# Side-chain substitutions in a minibinder for a bleomycin resistance protein

The target is a bleomycin resistance protein from Rhodobacterales: MPELLQLTPFVLCSSLQKQIDFYCDRLGFTCDFRQDNYAFLSRGKVAIRLLECPPRDDGRALGDDQSFYIDVAGIDDLYETLKAGLADLPEGRVRPPFNQPYQQREFHVLDEDGALVFFGEDIRPRL

The starting design is a 91-residue minibinder: MSRRVSLEELRERAERKGVAPYLRVYPNDRDPDYPYAAGIKIFDPRTHRITSFELSISSADAAALAGGDAEAFEAADDDAESVEEIYEVLD

Here is the predicted structure of the unmutated complex.
């Protein structure tokens, strides 16, 4: 039977190396493959495809229209492992873990091109 | 209309509305007197809407924001309507 295995979104960036450094050094991803304007990054069951692109015609940041949501088990433990690296980012780039009204505990990070990256864990009781 | 953006006022309005503002500073070539940008992104959890703004700012304001010392910054003249829109989103 055919099956869908994974979703690995393209994430546009203005500098491939700068975004590789960001996701790897700040968010604990591993760069598994890099060639030309493309890189494949992974952590656990999650992966993204960085794609270096020319500037937008309208002058807006490449990440202005990009966001994605990473589901996490153990979100507080994850954040604690990332906290020191995230603390070096300029103010306004990170929101530490908090509870949303839609029953998710989340933390948020702006990447180097302004994409809003959500990390979230379901906090509804399991029955 | 005012082009001054107060970080304290942004935080206070965002808290009242239950939204989170995000800020990133980066180089921008649009205006030689304002060669940097303050990129502001607002996520509203009630609607799941993300709204993004780019304000051109001076080198001095960019340095102050990067250093964590800024209380406010001044957007370029051409961005006055975007500043108004930011405050409307936060109302």
């Amino acid at each position: 039977m055919p099956e869908l295995l994974q979703l690995t979104p393209f994430v546009l960036c203005s500098s491939l190396q700068k975004q590789i450094d960001f996701y790897c050094d700040r968010l604990g991803f591993t760069c598994d493959f890099r060639q030309d304007n493309y890189a494949f990054l992974s952590r656990g069951k999650v992966a993204i495809r960085l794609l270096e692109c020319p500037p937008r015609d309208d002058g807006r940041a490449l990440g202005d229209d990009q966001s994605f949501y990473i589901d996490v088990a153990g979100i507080d433990d994850l954040y604690e492992t990332l906290k020191a690296g995230l603390a070096d980012l300029p103010e306004g780039r990170v929101r530490p873990p908090f509870n949303q009204p839609y029953q998710q505990r989340e933390f948020h990070v702006l990447d180097e091109d302004g994409a809003l990256v959500f990390f979230g864990e379901d906090i509804r009781p399991r029955l | 209309m005012s082009r001054r953006v107060s970080l304290e006022e942004l935080r206070e309005r965002a808290e009242r509305k239950g939204v989170a503002p995000y800020l990133r500073v980066y180089p921008n070539d649009r205006d030689p007197d304002y060669p940097y940008a303050a990129g502001i992104k607002i996520f509203d959890p009630r609607t799941h809407r993300i709204t993004s703004f780019e304000l051109s700012i001076s080198s001095a304001d960019a340095a102050a924001l990067a250093g964590g010392d800024a209380e406010a910054f001044e957007a370029a003249d051409d961005d006055a309507e975007s500043v108004e829109e930011i405050y409307e989103v936060l109302d």

The site spans several target strands, which present Phe98, His108, Leu110, Leu116 and Phe118. Around them, loops supply charged residues such as Asp64, Glu91 and Arg95, along with backbone groups available for hydrogen bonding. The binder meets this surface mainly with three strands of its own.

Every structure and binding effect described here is a computational prediction, not a measurement. Each candidate makes one substitution in the template, meaning the best binder so far.

## Lysine 41 to asparagine

As a result of changing lysine 41 to asparagine, predicted affinity falls sharply. Lys41 hydrogen-bonds to the target's backbone at Gly63, Asp64 and Gly114 while lying against Leu110 and Leu116. With asparagine, the binder has no reliable placement on the target. The shorter, neutral side chain probably cannot span these partners, and lysine stays.

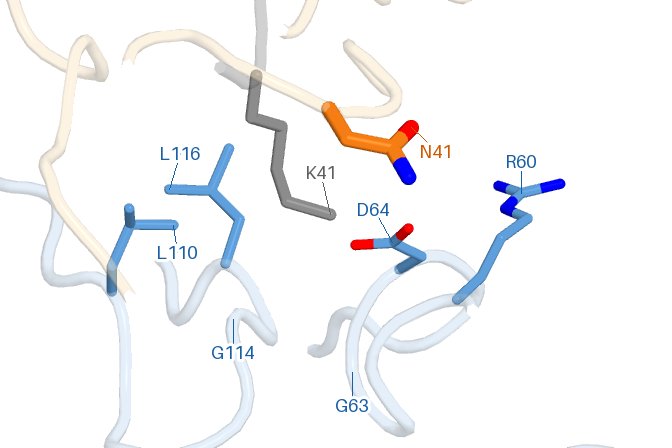
Lysine 41 (gray) to asparagine (orange), overlaid on the template's pose, with target residues including Gly63, Asp64 and Gly114 in blue. The close-ups each come from a single predicted structure, whose polar contacts are dashed; the description keeps to bonds found in a majority of the models.

## Arginine 24 to glutamate

Computationally, the candidate changing arginine 24 to glutamate binds far less favorably than the template. Arg24 rests along the target's Arg93 and Glu112 to Gly114, hydrogen-bonding to the backbone of Glu112 and Asp113. The candidate yields no trustworthy complex, plausibly because it brings a negative charge to an acidic turn. The template is unchanged.

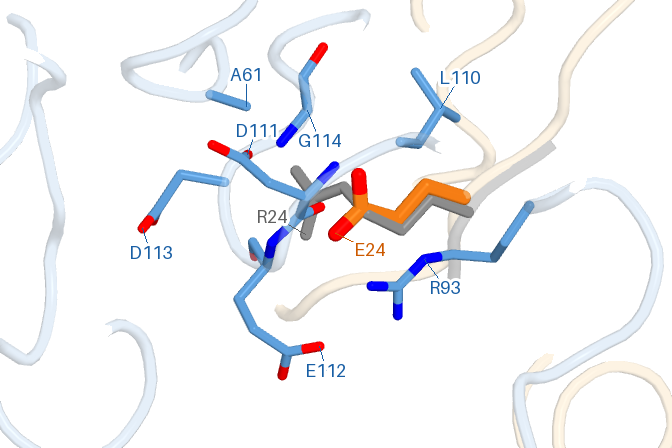
Arginine 24 to glutamate, with target Arg93, Glu112, Asp113 and Gly114.

## Proline 45 to valine

With the template as the baseline, proline 45 to valine greatly lowers predicted affinity. Pro45 sits in a binder loop against the target's Pro101 and Tyr102, whereas the valine candidate cannot be placed with confidence. Since valine is also nonpolar, the loss may reflect the shape of proline's ring or its restraint of the loop. Proline remains.

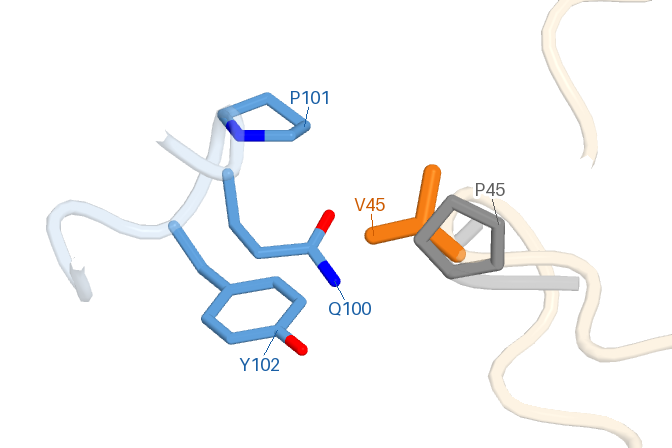
Proline 45 to valine, with target Gln100, Pro101 and Tyr102.

## Glutamate 54 to serine

When glutamate 54 changes to serine, predicted affinity increases. Glu54, on the binder's fourth strand, holds a negative charge near the target's Asp64. Serine makes no lasting contact in this model, though the binder's Ser52 gains a backbone hydrogen bond to target Arg60. Relief of repulsion is the likely benefit, and this candidate becomes the template.

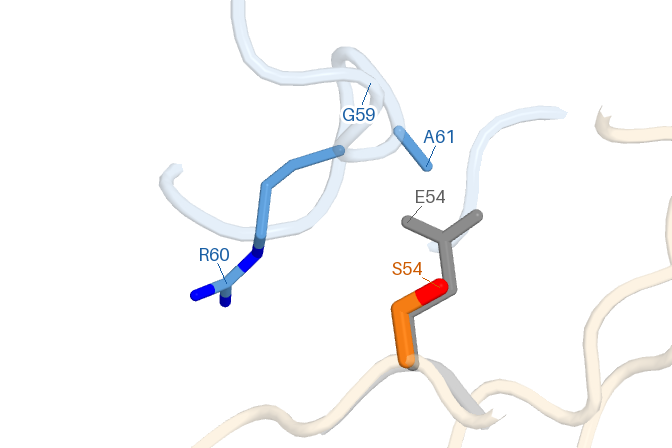
Glutamate 54 to serine, with target Gly59, Arg60 and Ala61.

## Tyrosine 22 to aspartate

The candidate changing tyrosine 22 to aspartate is modelled to bind much more weakly than the template. From the second strand, Tyr22 nestles against the target's Arg95, His108, Leu110 and Leu116 and hydrogen-bonds to His108. No convincing complex emerges with aspartate, which is presumably too small and too polar for this partly hydrophobic patch. Tyrosine is retained.

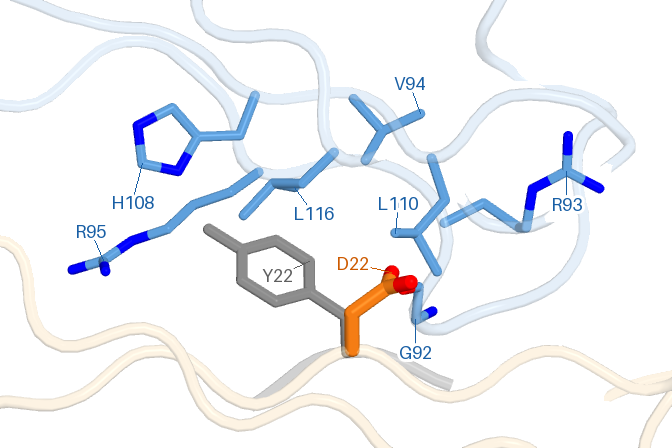
Tyrosine 22 to aspartate, overlaid on the template's pose, with target Arg95, His108, Leu110 and Leu116.

## Serine 52 to alanine

Serine 52 to alanine keeps predicted affinity near the template's level. This fourth-strand position loses its hydrogen bond to the backbone of target Asp64, but still touches that residue and keeps its backbone bond to Arg60. The binder's Lys41 also trades packing against target Leu110 for Asp64. The hydroxyl appears dispensable, but with no gain, serine stays.

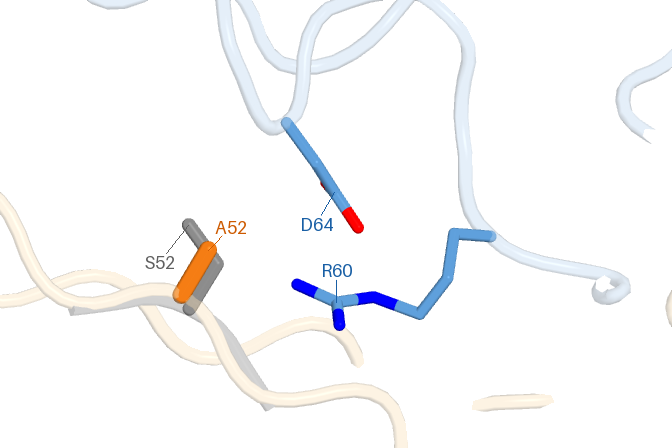
Serine 52 to alanine, with target Arg60 and Asp64.

## Alanine 20 to glutamate

As a result of changing alanine 20 to glutamate, computed affinity rises. Ala20, on the second strand, touches only the target's Arg95. Glutamate keeps that contact, reaches Phe98 and hydrogen-bonds to Gln100. Its extra length and polar tip seem to engage surface that a methyl group cannot, and Glu20 joins Ser54 in the template.

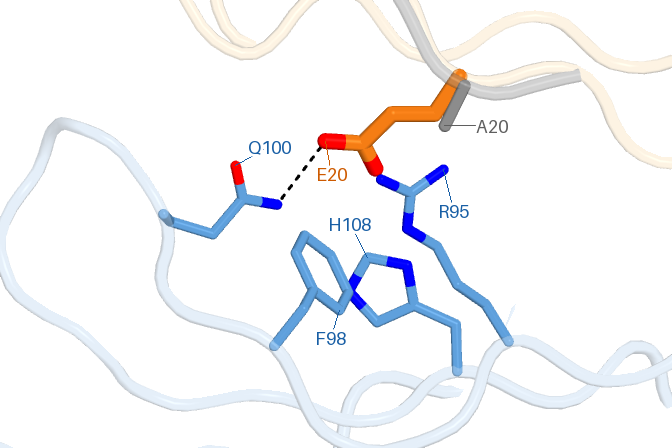
Alanine 20 to glutamate, with target Arg95, Phe98, Gln100 and His108.

## Arginine 24 to histidine

Computationally, the candidate changing arginine 24 to histidine binds more favorably than the template. Histidine gives up arginine's contacts with the target's Arg93, Glu112 and Asp113, stays against Gly114 and adds Leu110.

Other binder residues gain too: Tyr26 now meets target Arg60 and hydrogen-bonds to the backbone of Ala61, while Lys41 forms a salt bridge with target Asp64. The compact ring may let the surrounding interface settle more closely. His24 is carried forward.

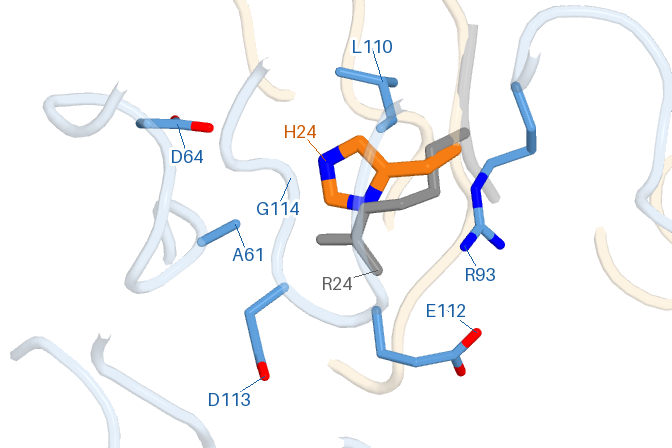
Arginine 24 to histidine, with target Arg93, Leu110, Glu112 and Gly114.

## Leucine 23 to valine

Against this template, leucine 23 to valine leaves expected affinity about level. Both residues join the binder's second strand to target Gly92 through a hydrogen bond between backbones. That bond uses no side-chain atoms, which probably explains the tolerance. The template keeps leucine.

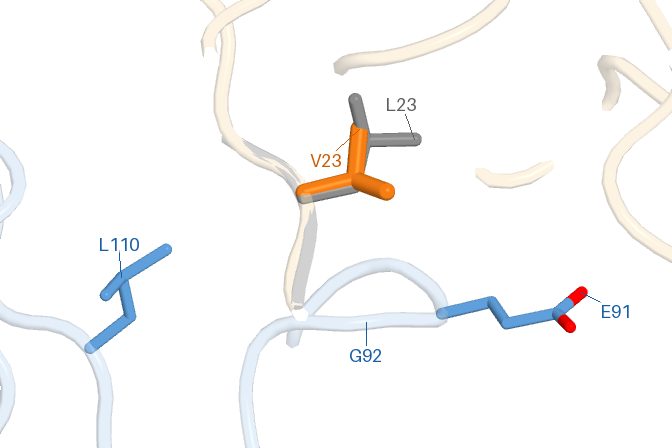
Leucine 23 to valine, with target Glu91, Gly92 and Leu110.

## Arginine 11 to histidine

When arginine 11 changes to histidine, predicted affinity holds. Arg11 reaches from the binder's first helix to form a salt bridge with target Glu91, while histidine finds no regular partner. The bridge apparently adds little, as is common when water competes for charged groups. Arg11 stays.

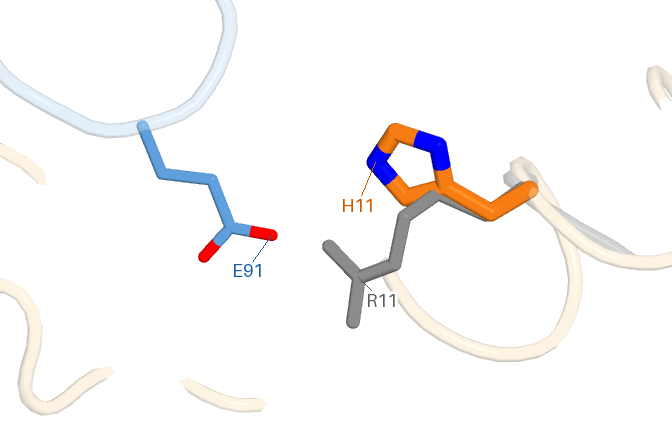
Arginine 11 to histidine, with target Glu91.

## Lysine 41 to tryptophan

The candidate changing lysine 41 to tryptophan is predicted to bind far less well than the template. Lys41 by now combines its hydrogen bonds to the target backbone with the Asp64 salt bridge and packing against Leu110 and Gly114 to Leu116. Tryptophan leaves the binding arrangement unresolved.

Neither a small amide nor a large ring replaces lysine, suggesting that this spot needs a slender chain with a charged, hydrogen-donating tip. Lysine is kept.

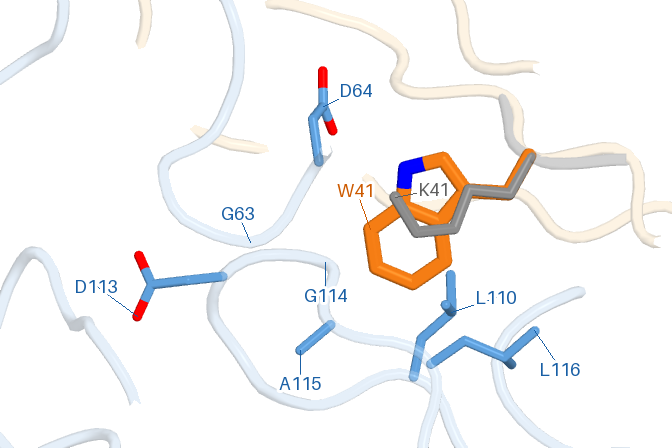
Lysine 41 to tryptophan, overlaid on the template's pose, with target Gly63, Asp64, Gly114 and Leu116.

## Histidine 24 to glutamate

With the template as the baseline, histidine 24 to glutamate lowers modelled affinity. Glutamate exchanges packing against the target's Leu110 and Gly114 for a salt bridge with Arg93 and a hydrogen bond to the Gly114 backbone. Meanwhile, binder Tyr26 loses its bonds to the target backbone at Gly59 and Ala61, and binder Ser52 stops packing against Asp64.

The new bridge seems not to repay those losses, and the target's acidic turn may again disfavor glutamate. His24 remains.

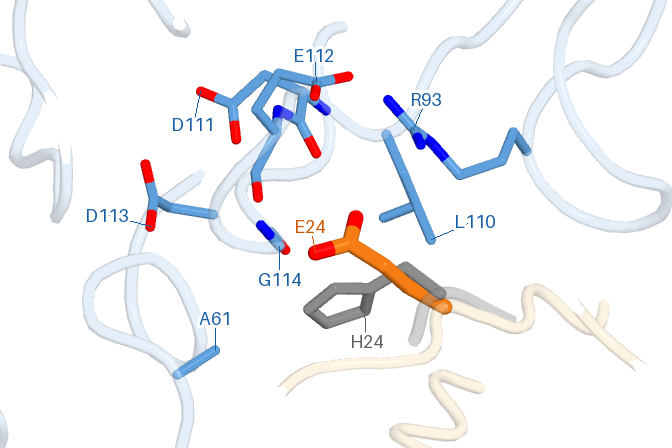
Histidine 24 to glutamate, with target Arg93, Leu110, Asp113 and Gly114.

## Leucine 23 to isoleucine

After changing leucine 23 to isoleucine, computed affinity is essentially unchanged. The main-chain bond to target Gly92 persists, as it does with valine. These aliphatic side chains look interchangeable here, and leucine stays.

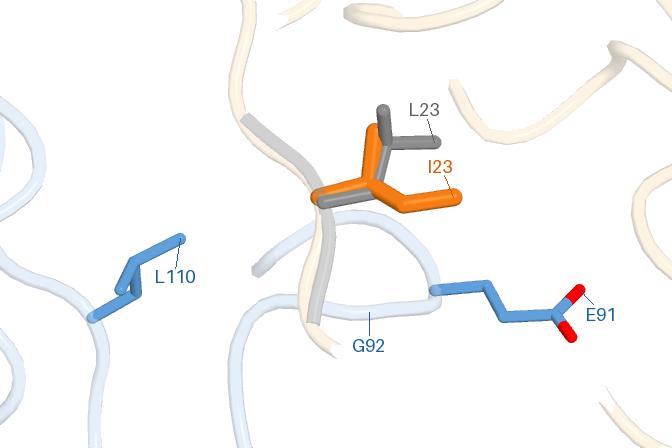
Leucine 23 to isoleucine, with target Glu91, Gly92 and Leu110.

## Arginine 30 to lysine

Computationally, the candidate changing arginine 30 to lysine binds comparably to the template. Arg30, in a binder loop, lies against the target's Asp58 and Gly59 and hydrogen-bonds to the Asp58 backbone. Lysine preserves the charge but makes no persistent contact, so those interactions appear to matter little. The substitution is not adopted.

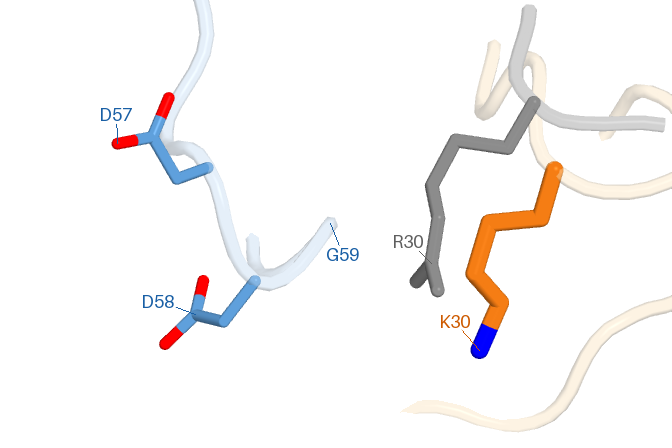
Arginine 30 to lysine, with target Asp57, Asp58 and Gly59.

## Phenylalanine 53 to isoleucine

Phenylalanine 53 to isoleucine keeps predicted affinity close to baseline. Phe53, on the fourth strand, only grazes target Arg60, and isoleucine has no consistent contact. There is probably little to lose at the interface here, and the template retains phenylalanine.

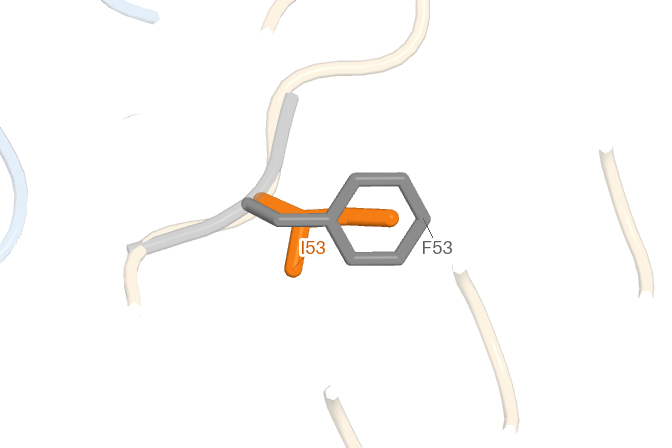
Phenylalanine 53 to isoleucine, with no target residue near enough to draw.

## Histidine 48 to arginine

When histidine 48 changes to arginine, expected affinity holds steady. Either side chain leans from the fourth strand onto target Tyr102. Both have flat groups that can lie against an aromatic ring, which may make them equivalent here. His48 stays.

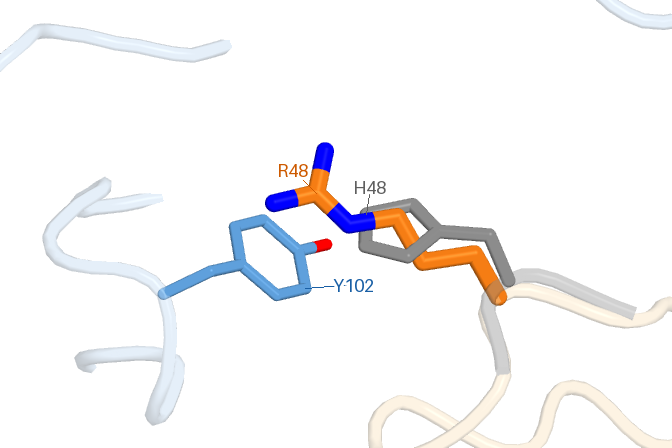
Histidine 48 to arginine, with target Tyr102.

## The resulting design

The best design combines glutamate 54 to serine, alanine 20 to glutamate and arginine 24 to histidine, and is predicted to bind far better than the start: MSRRVSLEELRERAERKGVEPYLHVYPNDRDPDYPYAAGIKIFDPRTHRITSFSLSISSADAAALAGGDAEAFEAADDDAESVEEIYEVLD

Its interface is modelled with confidence. In this complex, binder Glu20 also hydrogen-bonds to target His108, and binder Ser54 touches target Arg60 and bonds to the Gly59 backbone.

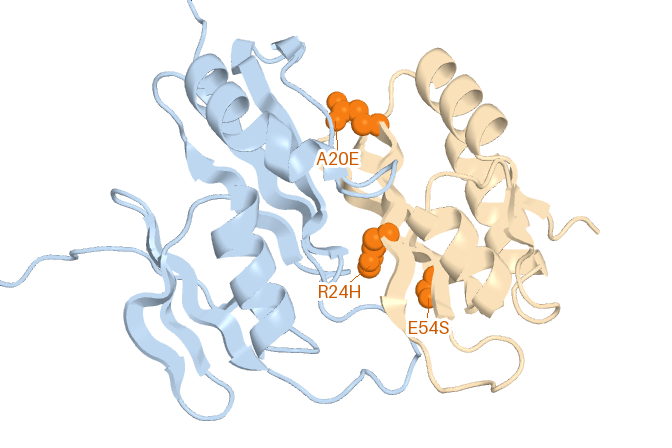
The whole final complex, with the target in pale blue, the binder in pale orange and the substituted side chains as orange spheres.

## What this target wants from a binder

The predictions favor an interface built on the binder's Lys41 and Tyr22: a long, positive side chain linking Asp64 to the target's Gly114 region, and an aromatic ring covering His108 and the nearby leucines. They also favor proline over valine at binder position 45, against target Pro101.

Around that core, the models prefer a compact histidine at binder position 24, a longer hydrogen-bond acceptor such as glutamate at 20, and a small neutral residue at 54. Positions 11, 23, 30, 48, 52 and 53 tolerate the substitutions tried, sometimes despite losing a salt bridge or hydrogen bond.

The predictions argue against acidic residues at binder positions 22, 24 and 54, and against exchanging Lys41 for a short or bulky neutral side chain.